The target is the chemotaxis protein CheW, from Campylobacterota.

Target sequence: MENNRDKAVSSSKITEFMTFELGAMKYAIELPKIKEILTYPDNITTLPNTSKWVKGLINSRGEVVPILDIRIKFNTGPAVYDENTSIITVITEDKRMIGIVVDLVDDVQKLDTSMLAQVAEMGSAIPPKYLKGYVRLDNNQMLVIMDIERVVDKEELQD

Starting binder: SPLLESLAEAIATVKDFVPDPVEFAKSVIERIRNGGGKQFQMPDEKEEAIEAVREILEEVRRAAQ

Here is the predicted structure of the unmutated complex.
Amino acid sequence: MENNRDKAVSSSKITEFMTFELGAMKYAIELPKIKEILTYPDNITTLPNTSKWVKGLINSRGEVVPILDIRIKFNTGPAVYDENTSIITVITEDKRMIGIVVDLVDDVQKLDTSMLAQVAEMGSAIPPKYLKGYVRLDNNQMLVIMDIERVVDKEELQD
Amino acid sequence: SPLLESLAEAIATVKDFVPDPVEFAKSVIERIRNGGGKQFQMPDEKEEAIEAVREILEEVRRAAQ
């Protein structure tokens, strides 16, 4: 009896997510994975012989961060660089620091991760293997939970 | 230096997202040699930066064998 109540309570997980936009869809990444959010700068240090989605490097307060434009990787829409364009710097489980370029950063949402639904037929430009699921918000808006570890996996050049 | 280590880690990360990691690393060495060090705010650590990237190049070569 006690074990069932304890397990039920300890299984609920409320996690904060940072929401952002890519093309016509809203996405989210767990806030604890995010180190910082920056406006896309006017000058990035480019690197030779890279893939198109590898924009280059920035120096953020003494830390060098590679910048990957995931809009180009997933073809979610035009990769426009304007005043809304943002870099979300994440720290992966294997301690890599990586900045991803997004159209617009929105807001923090508190979500119960047990509420995630499967992403079988969503119309997202991002393939399901890069997604953890989705949540329908109170305003009937859909929020797609991105698996950032999968998106920036070392073996990502394969489909 | 902490900045040098951060640069090396960033280059090591990028090598996993390029089509030819060997040519990438060689090109980065050339870019640093030709004055790229000041773009990373390391004008006095040019040779150390080159050596750090050379170690990455050798690691990539061993993994390809």
């Amino acid at each position: 009896m006690e074990n069932n109540r304890d397990k039920a309570v300890s299984s609920s997980k409320i996690t904060e997510f940072m929401t952002f936009e890519l093309g016509a869809m809203k996405y989210a990444i767990e806030l604890p994975k995010i180190k910082e959010i920056l406006t896309y700068p006017d000058n990035i240090t480019t690197l030779p012989n890279t893939s198109k989605w590898v924009k280059g490097l920035i120096n953020s307060r003494g830390e060098v961060v590679p910048i990957l434009d995931i809009r180009i990787k997933f073809n979610t829409g035009p990769a426009v660089y304007d005043e809304n364009t943002s870099i979300i710097t994440v720290i992966t489980e294997d301690k890599r620091m990586i900045g991803i370029v997004v159209d617009l950063v929105d807001d923090v949402q508190k979500l119960d991760t047990s509420m995630l639904a499967q992403v079988a037929e969503m119309g997202s430009a991002i393939p399901p293997k890069y997604l953890k699921g989705y949540v329908r918000l109170d305003n009937n808006q859909m929020l797609v939970i991105m698996d950032i570890e999968r998106v920036v996996d070392k073996e990502e050049l394969q489909d | 230096s902490p900045l040098l280590e951060s640069l090396a880690e960033a280059i090591a990360t990028v090598k996993d997202f390029v089509p030819d990691p060997v040519e990438f690393a060689k090109s980065v060495i050339e870019r640093i040699r030709n004055g790229g060090g000041k773009q990373f705010q390391m004008p006095d650590e040019k040779e150390e930066a080159i050596e750090a990237v050379r170690e990455i190049l050798e690691e990539v070569r061993r993994a390809a064998q």

Every structure and binding effect here is a model's prediction, and none is an experimental finding.

The first design makes two swaps, D16N and V18L, in the starting binder, which is the parent until something beats it. The binder's Asp16, in helix 1, rests on the target's Lys154, and Val18, in the following loop, on the target's Thr50. Is binding better afterward? No, it's predicted to be far worse. The model finds no reliable pose. Losing a negative charge beside a lysine could be the cause, as could crowding the loop.

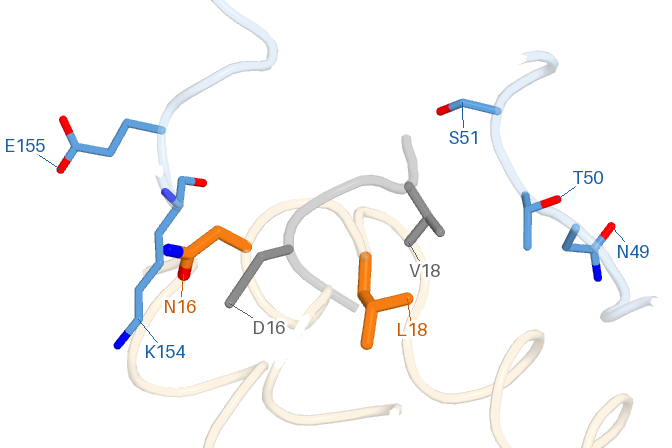
D16N and V18L overlaid on the parent's pose near the target's Thr50 and Lys154, with old side chains gray, new ones orange and target residues blue. The close-ups each come from a single predicted structure, whose polar contacts are dashed; the text follows the consensus of the predictions, so the two can differ.

Next are L3I and L7E in helix 1, where Leu3 touches the target's Gly62 and Leu7 its Val64. Would trading the parent for this design improve our hit? No, the prediction is a large setback, with no convincing placement. Glu7 is the natural suspect, since a charge makes a poor partner for a greasy valine.

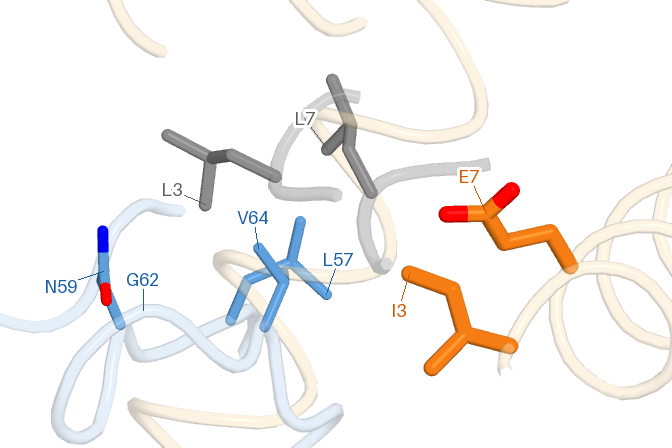
L3I and L7E overlaid on the parent's pose near the target's Gly62 and Val64.

Are V14L and A25L likely to make the binder stickier? Val14, in helix 1, sits against the target's Leu47 and Pro66, while Ala25, in helix 2, has no steady contact. Yes, likely stickier, says the model, and this becomes the parent. Leu14 keeps Pro66 and trades Leu47 for the target's Val54 and Leu57; Leu25 makes no lasting contact. The binder's Ala10 and Pro19 pick up the target's Pro66 and Ser51, as its Ile11 and Val28 lose Leu47 and Pro48. The longer side chain at 14 probably fills this hydrophobic patch better, though Leu25 may help indirectly.

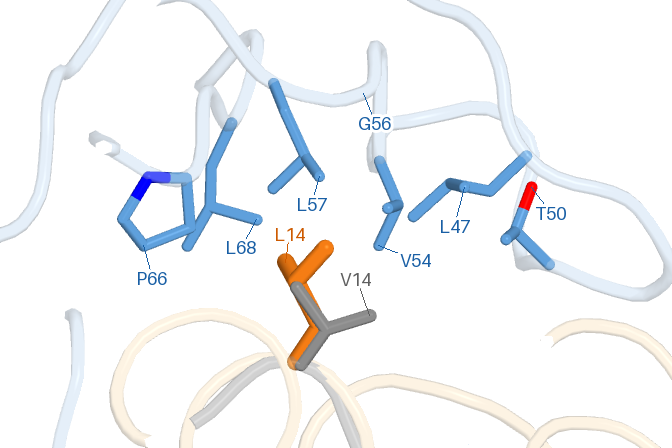
V14L among the target's Leu47, Val54, Leu57 and Pro66.

Now L3I comes with D16N. Leu3 only grazes the target's Asn59, Gly62 and Val64, and Asp16 still lies against its Lys154. Which binds more tightly, this design or the parent? The parent, by a wide predicted margin. The design has no dependable pose. Both swaps have appeared in poor designs before, so the blame is hard to divide.

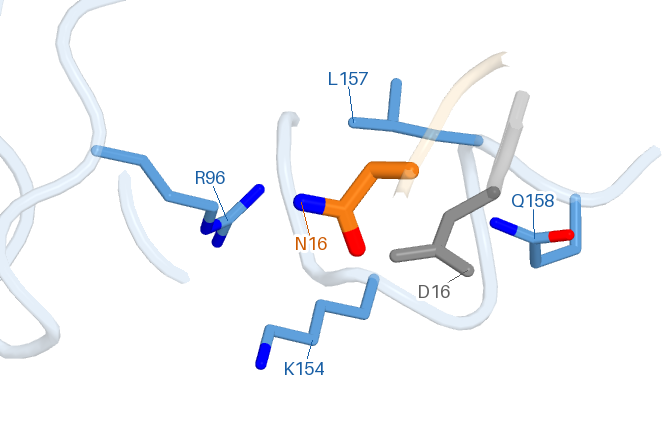
D16N near the target's Arg96 and Lys154.

L7Y and A10K change two helix 1 residues that touch the target's Val64, with Ala10 also meeting its Pro66. Is this an improvement? No, it's a big computed step backward, and the binder finds no clear seat. A bulky ring and a long, charged side chain may be too much where the helix lies close to a nonpolar surface.

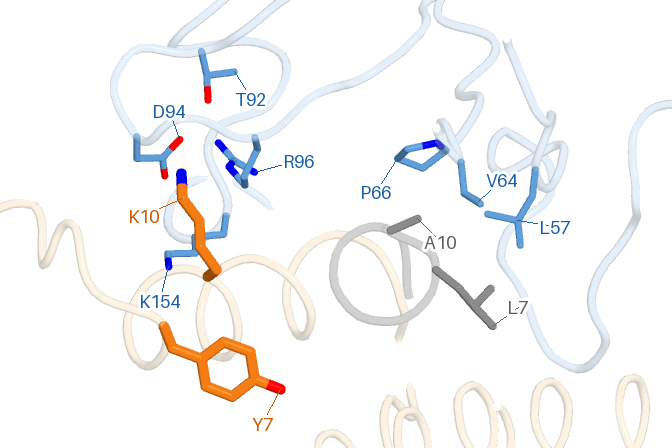
L7Y and A10K overlaid on the parent's pose near the target's Val64 and Pro66.

D16Q replaces the aspartate beside the target's Lys154, and P19K the loop proline resting on its Ser51. Is binding better with these? No, it's modelled as much worse. Gln16 hydrogen-bonds to the target's Arg96 instead, and Lys19 only brushes its Ser51 and Asp159. The binder's Gln39 also loses a hydrogen bond to the target's Thr45. Every design that neutralizes Asp16 has fared badly, suggesting its charge matters, although losing proline's stiffness could hurt too.

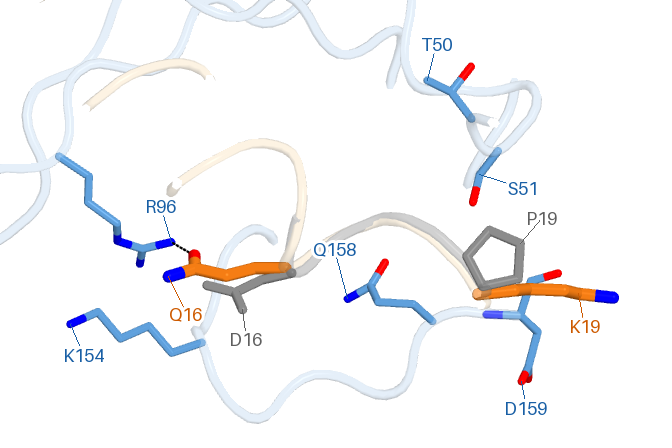
D16Q and P19K near the target's Ser51, Arg96, Lys154 and Asp159.

Would L14V with F24Y improve our hit? Leu14 touches the target's Val54, Leu57 and Pro66, and Phe24, in helix 2, covers its Leu47 and Thr50. No, a major setback is predicted, with no trustworthy pose. Shortening residue 14 plausibly gives up hydrophobic packing, but the added hydroxyl at 24 could also be responsible.

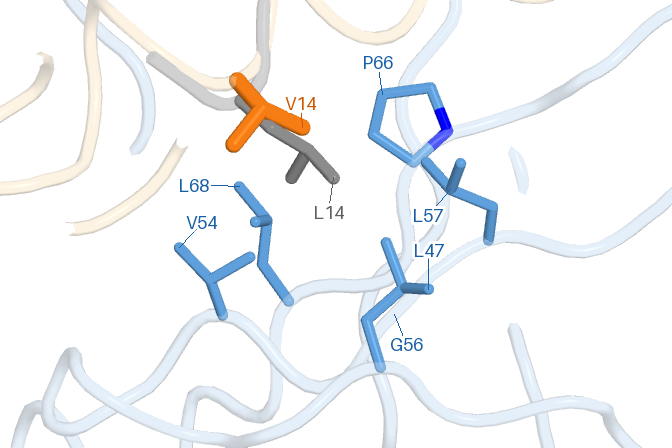
L14V beside the target's Val54, Leu57 and Pro66.

The next design pairs L7F, at the leucine on the target's Val64, with E23R, at a helix 2 glutamate that skims its Asn49. Is it likely to be stickier? No, it's expected to be far less sticky, and the model cannot place it with confidence. Phenylalanine is still hydrophobic, so shape may matter at 7, though the charge reversal at 23 clouds the comparison.

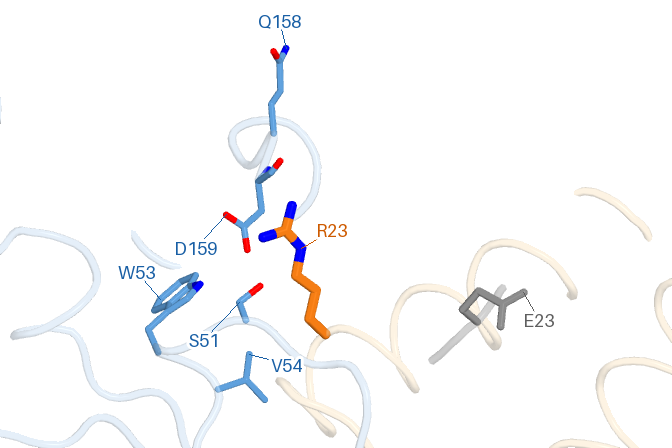
E23R overlaid on the parent's pose, with the target's Ser51, Trp53 and Asp159.

Take L3I with Q41F. Leu3 is in glancing contact with the target's Asn59, Gly62 and Val64, and Gln41, in the loop after helix 2, has no steady partner. Which binds more tightly? The new design, by prediction, so both swaps carry forward. Ile3 settles onto the target's Gly62. Phe41 makes no stable contact, but its neighbor Phe40 gains the target's Asn59, perhaps because the loop sits differently. The result also shifts suspicion for the earlier L3I failures onto L7E and D16N.

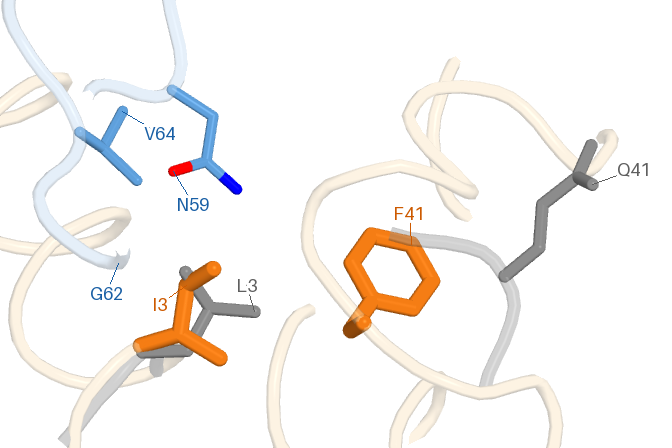
L3I and Q41F with the target's Asn59, Gly62 and Val64.

Are S6G and F40Y an improvement? Ser6, in helix 1, leans on the target's Val64 and hydrogen-bonds to its backbone, while the loop's Phe40 spans the target's Thr45, Leu57, Asn59 and Val64. No, the model calls this a step backward. Gly6 hardly reaches Val64, and Tyr40 keeps only Thr45 and Leu57. The binder's Leu7 loses Val64 too, although Ile11 regains the target's Leu47. A looser hold around Val64 is the likely cost, and glycine may also weaken the helix.

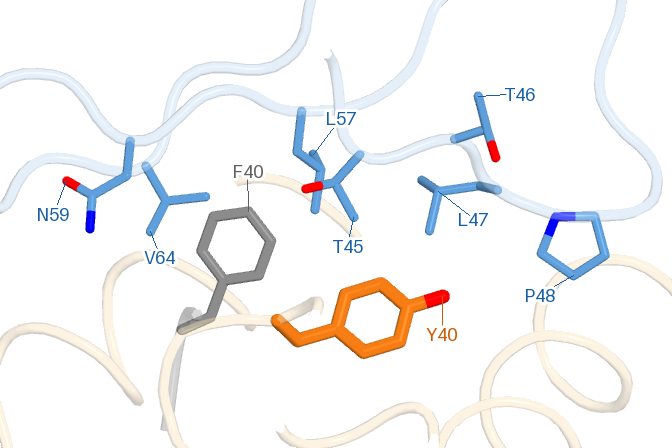
F40Y near the target's Thr45, Leu57, Asn59 and Val64.

T13I changes a helix 1 threonine lying on the target's Pro66 and Ile98, and G37L a loop glycine with no regular contact. Is binding better? Better, yes, in the prediction, and this is the new parent. Ile13 keeps both partners and adds the target's Arg96, Leu37 reaches its Leu47, and the binder's Ile3 gains the target's Val64. Both swaps put nonpolar carbon against nonpolar surface, so either or both could explain the gain.

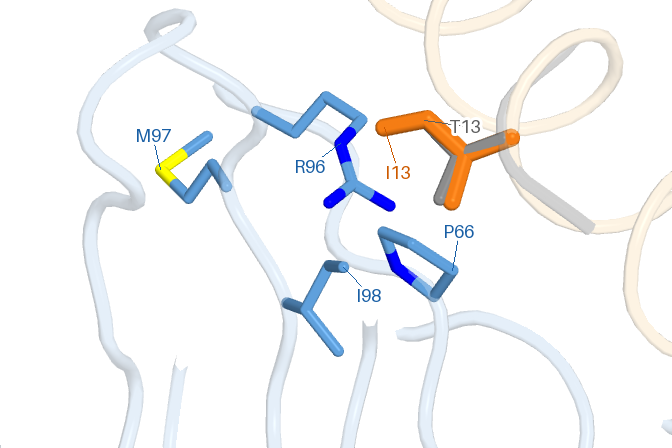
T13I against the target's Pro66, Arg96 and Ile98.

Would I3L and I11P, both in helix 1, improve our hit? Ile3 touches the target's Gly62 and Val64, while Ile11 only fringes its Leu47 and Leu57. No, the computed setback is large, and no credible pose emerges. Proline cannot donate the backbone hydrogen bond a helix needs, so Pro11 probably distorts the segment carrying much of the interface.

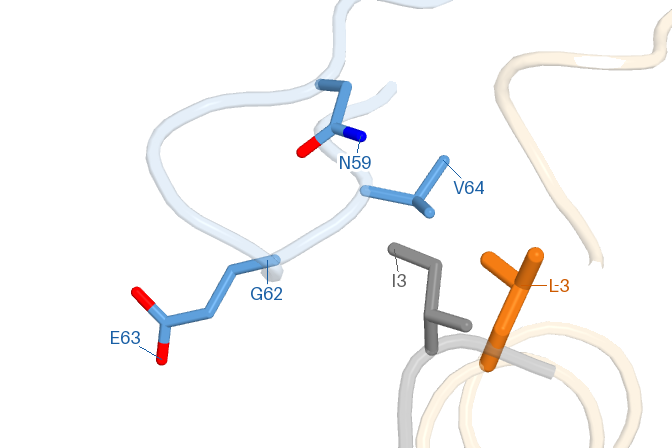
I3L overlaid on the parent's pose near the target's Gly62 and Val64.

F17L and F24D replace two aromatic rings. Phe17, at the end of helix 1, nestles among the target's Trp53, Leu68, Val152 and Leu157, with a backbone hydrogen bond to its Ser51. Phe24 covers the target's Leu47 and Thr50. Is the binder likely to be stickier? No, much less sticky, the model predicts. Leu17 retains only Leu68. Asp24 leaves Leu47, touching the target's Asn49 and hydrogen-bonding to its Thr50 backbone, and the binder's Val18 slips off Thr50. One new polar bond apparently cannot repay so much lost hydrophobic contact.

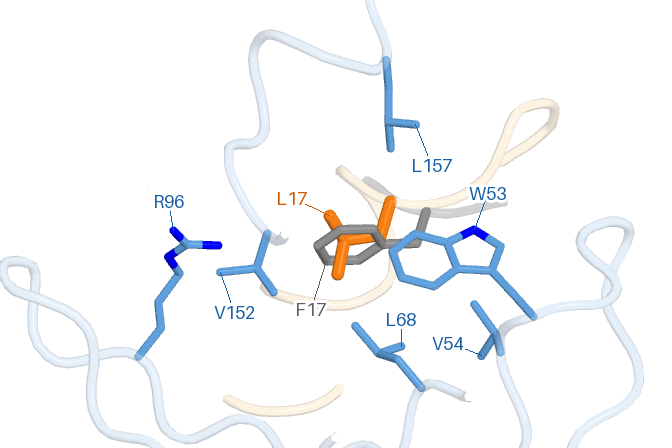
F17L among the target's Trp53, Leu68, Val152 and Leu157.

Here L7F is joined by Q39H. Leu7 rests on the target's Val64, and the loop's Gln39 hydrogen-bonds to its Thr45. Which binds more tightly, design or parent? The parent is predicted to win easily, and the design's pose is uncertain. Every replacement of Leu7 has gone this way, pointing to a snug fit for leucine, though each came with a second swap.

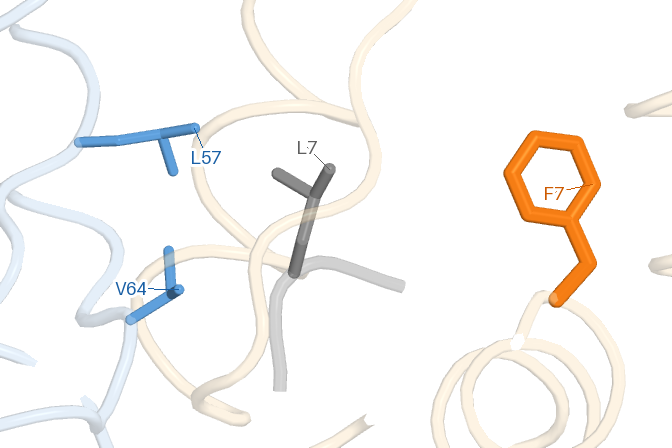
L7F overlaid on the parent's pose near the target's Leu57 and Val64.

Is I13F with Q39F an improvement? Ile13 contacts the target's Pro66, Arg96 and Ile98, and Gln39 has its bond to the target's Thr45. No, it's a predicted step backward. Phe13 keeps the same partners, while Phe39 trades that bond for a backbone one to the target's Asn59. The binder's Phe17 gains the target's Asp153 but loses Leu68 and Leu157, and Pro19 leaves the target's Ser51. The larger ring at 13 may be nudging Phe17 out of its pocket.

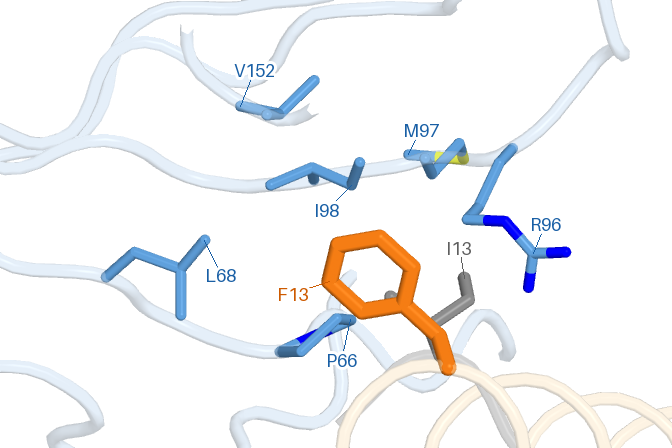
I13F near the target's Pro66, Leu68, Arg96 and Ile98.

R31M removes a helix 2 arginine that hydrogen-bonds to the backbone of the target's Thr46, and A52K changes a helix 3 alanine with no steady contact. Is binding better? Not better; it's predicted to be about the same, and the parent stays. Met31 just brushes the target's Thr46, Leu47 and Pro48, and Lys52 finds no partner. The arginine's bond seems dispensable, perhaps because water competes for it.

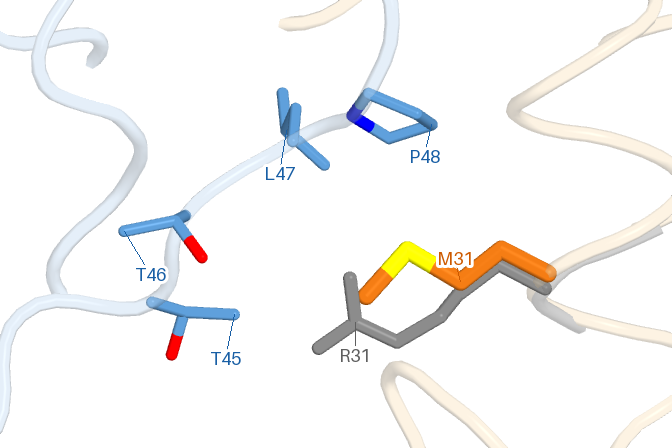
R31M beside the target's Thr46, Leu47 and Pro48.

Would I3L with F24Y improve our hit? Ile3 sits on the target's Gly62 and Val64, and Phe24 on its Leu47 and Thr50. No, it's a lateral change in the model, and the parent is kept. Leu3 holds only Gly62, Tyr24 keeps both contacts, and the binder's Val28 regains the target's Pro48. Both swaps look tolerable, which makes I11P and L14V the likelier culprits when these swaps appeared before.

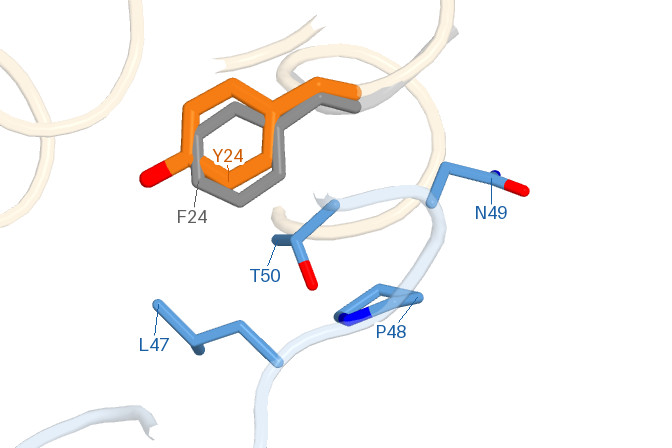
F24Y near the target's Leu47 and Thr50.

The best design overall carries L3I, T13I, V14L, A25L, G37L and Q41F. It is predicted to bind far better than the start, with a confidently modelled interface.

Final binder: SPILESLAEAIAILKDFVPDPVEFLKSVIERIRNGGLKQFFMPDEKEEAIEAVREILEEVRRAAQ

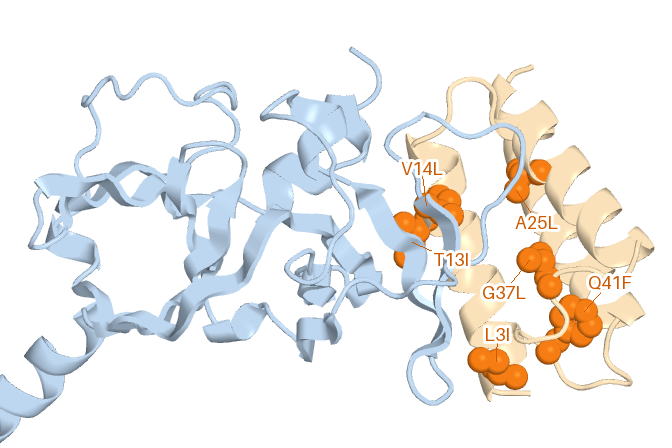
The final complex, with the target pale blue, the binder pale orange and side chains that differ from the start as orange spheres.

So what does CheW want from a binder? The predictions favor an unbroken first helix with a closely fitted hydrophobic face: Leu7 and a small Ala10 at the target's Val64, Ile13 on its Pro66 and Ile98, Leu14 toward its Val54 and Pro66, and Phe17 in the pocket formed by its Trp53, Leu68, Val152 and Leu157. Beyond that helix, they favor an aromatic ring at 24 and leucine at 37 over the target's Leu47, plus Phe40 across its Thr45, Leu57 and Val64.

The polar binder residues that seem worth keeping are Ser6, bonded to the target's Val64 backbone, Asp16 beside its Lys154, and possibly Gln39 at its Thr45. Position 3 appears to accept leucine or isoleucine, and 31 and 52 look forgiving. The predictions disfavor charges at 7, 10 or 24, rings at 7 or 13, smaller side chains at 14 or 17, a neutral residue at 16, and proline within helix 1. Since the swaps all came in pairs, each preference is an inference from the pattern.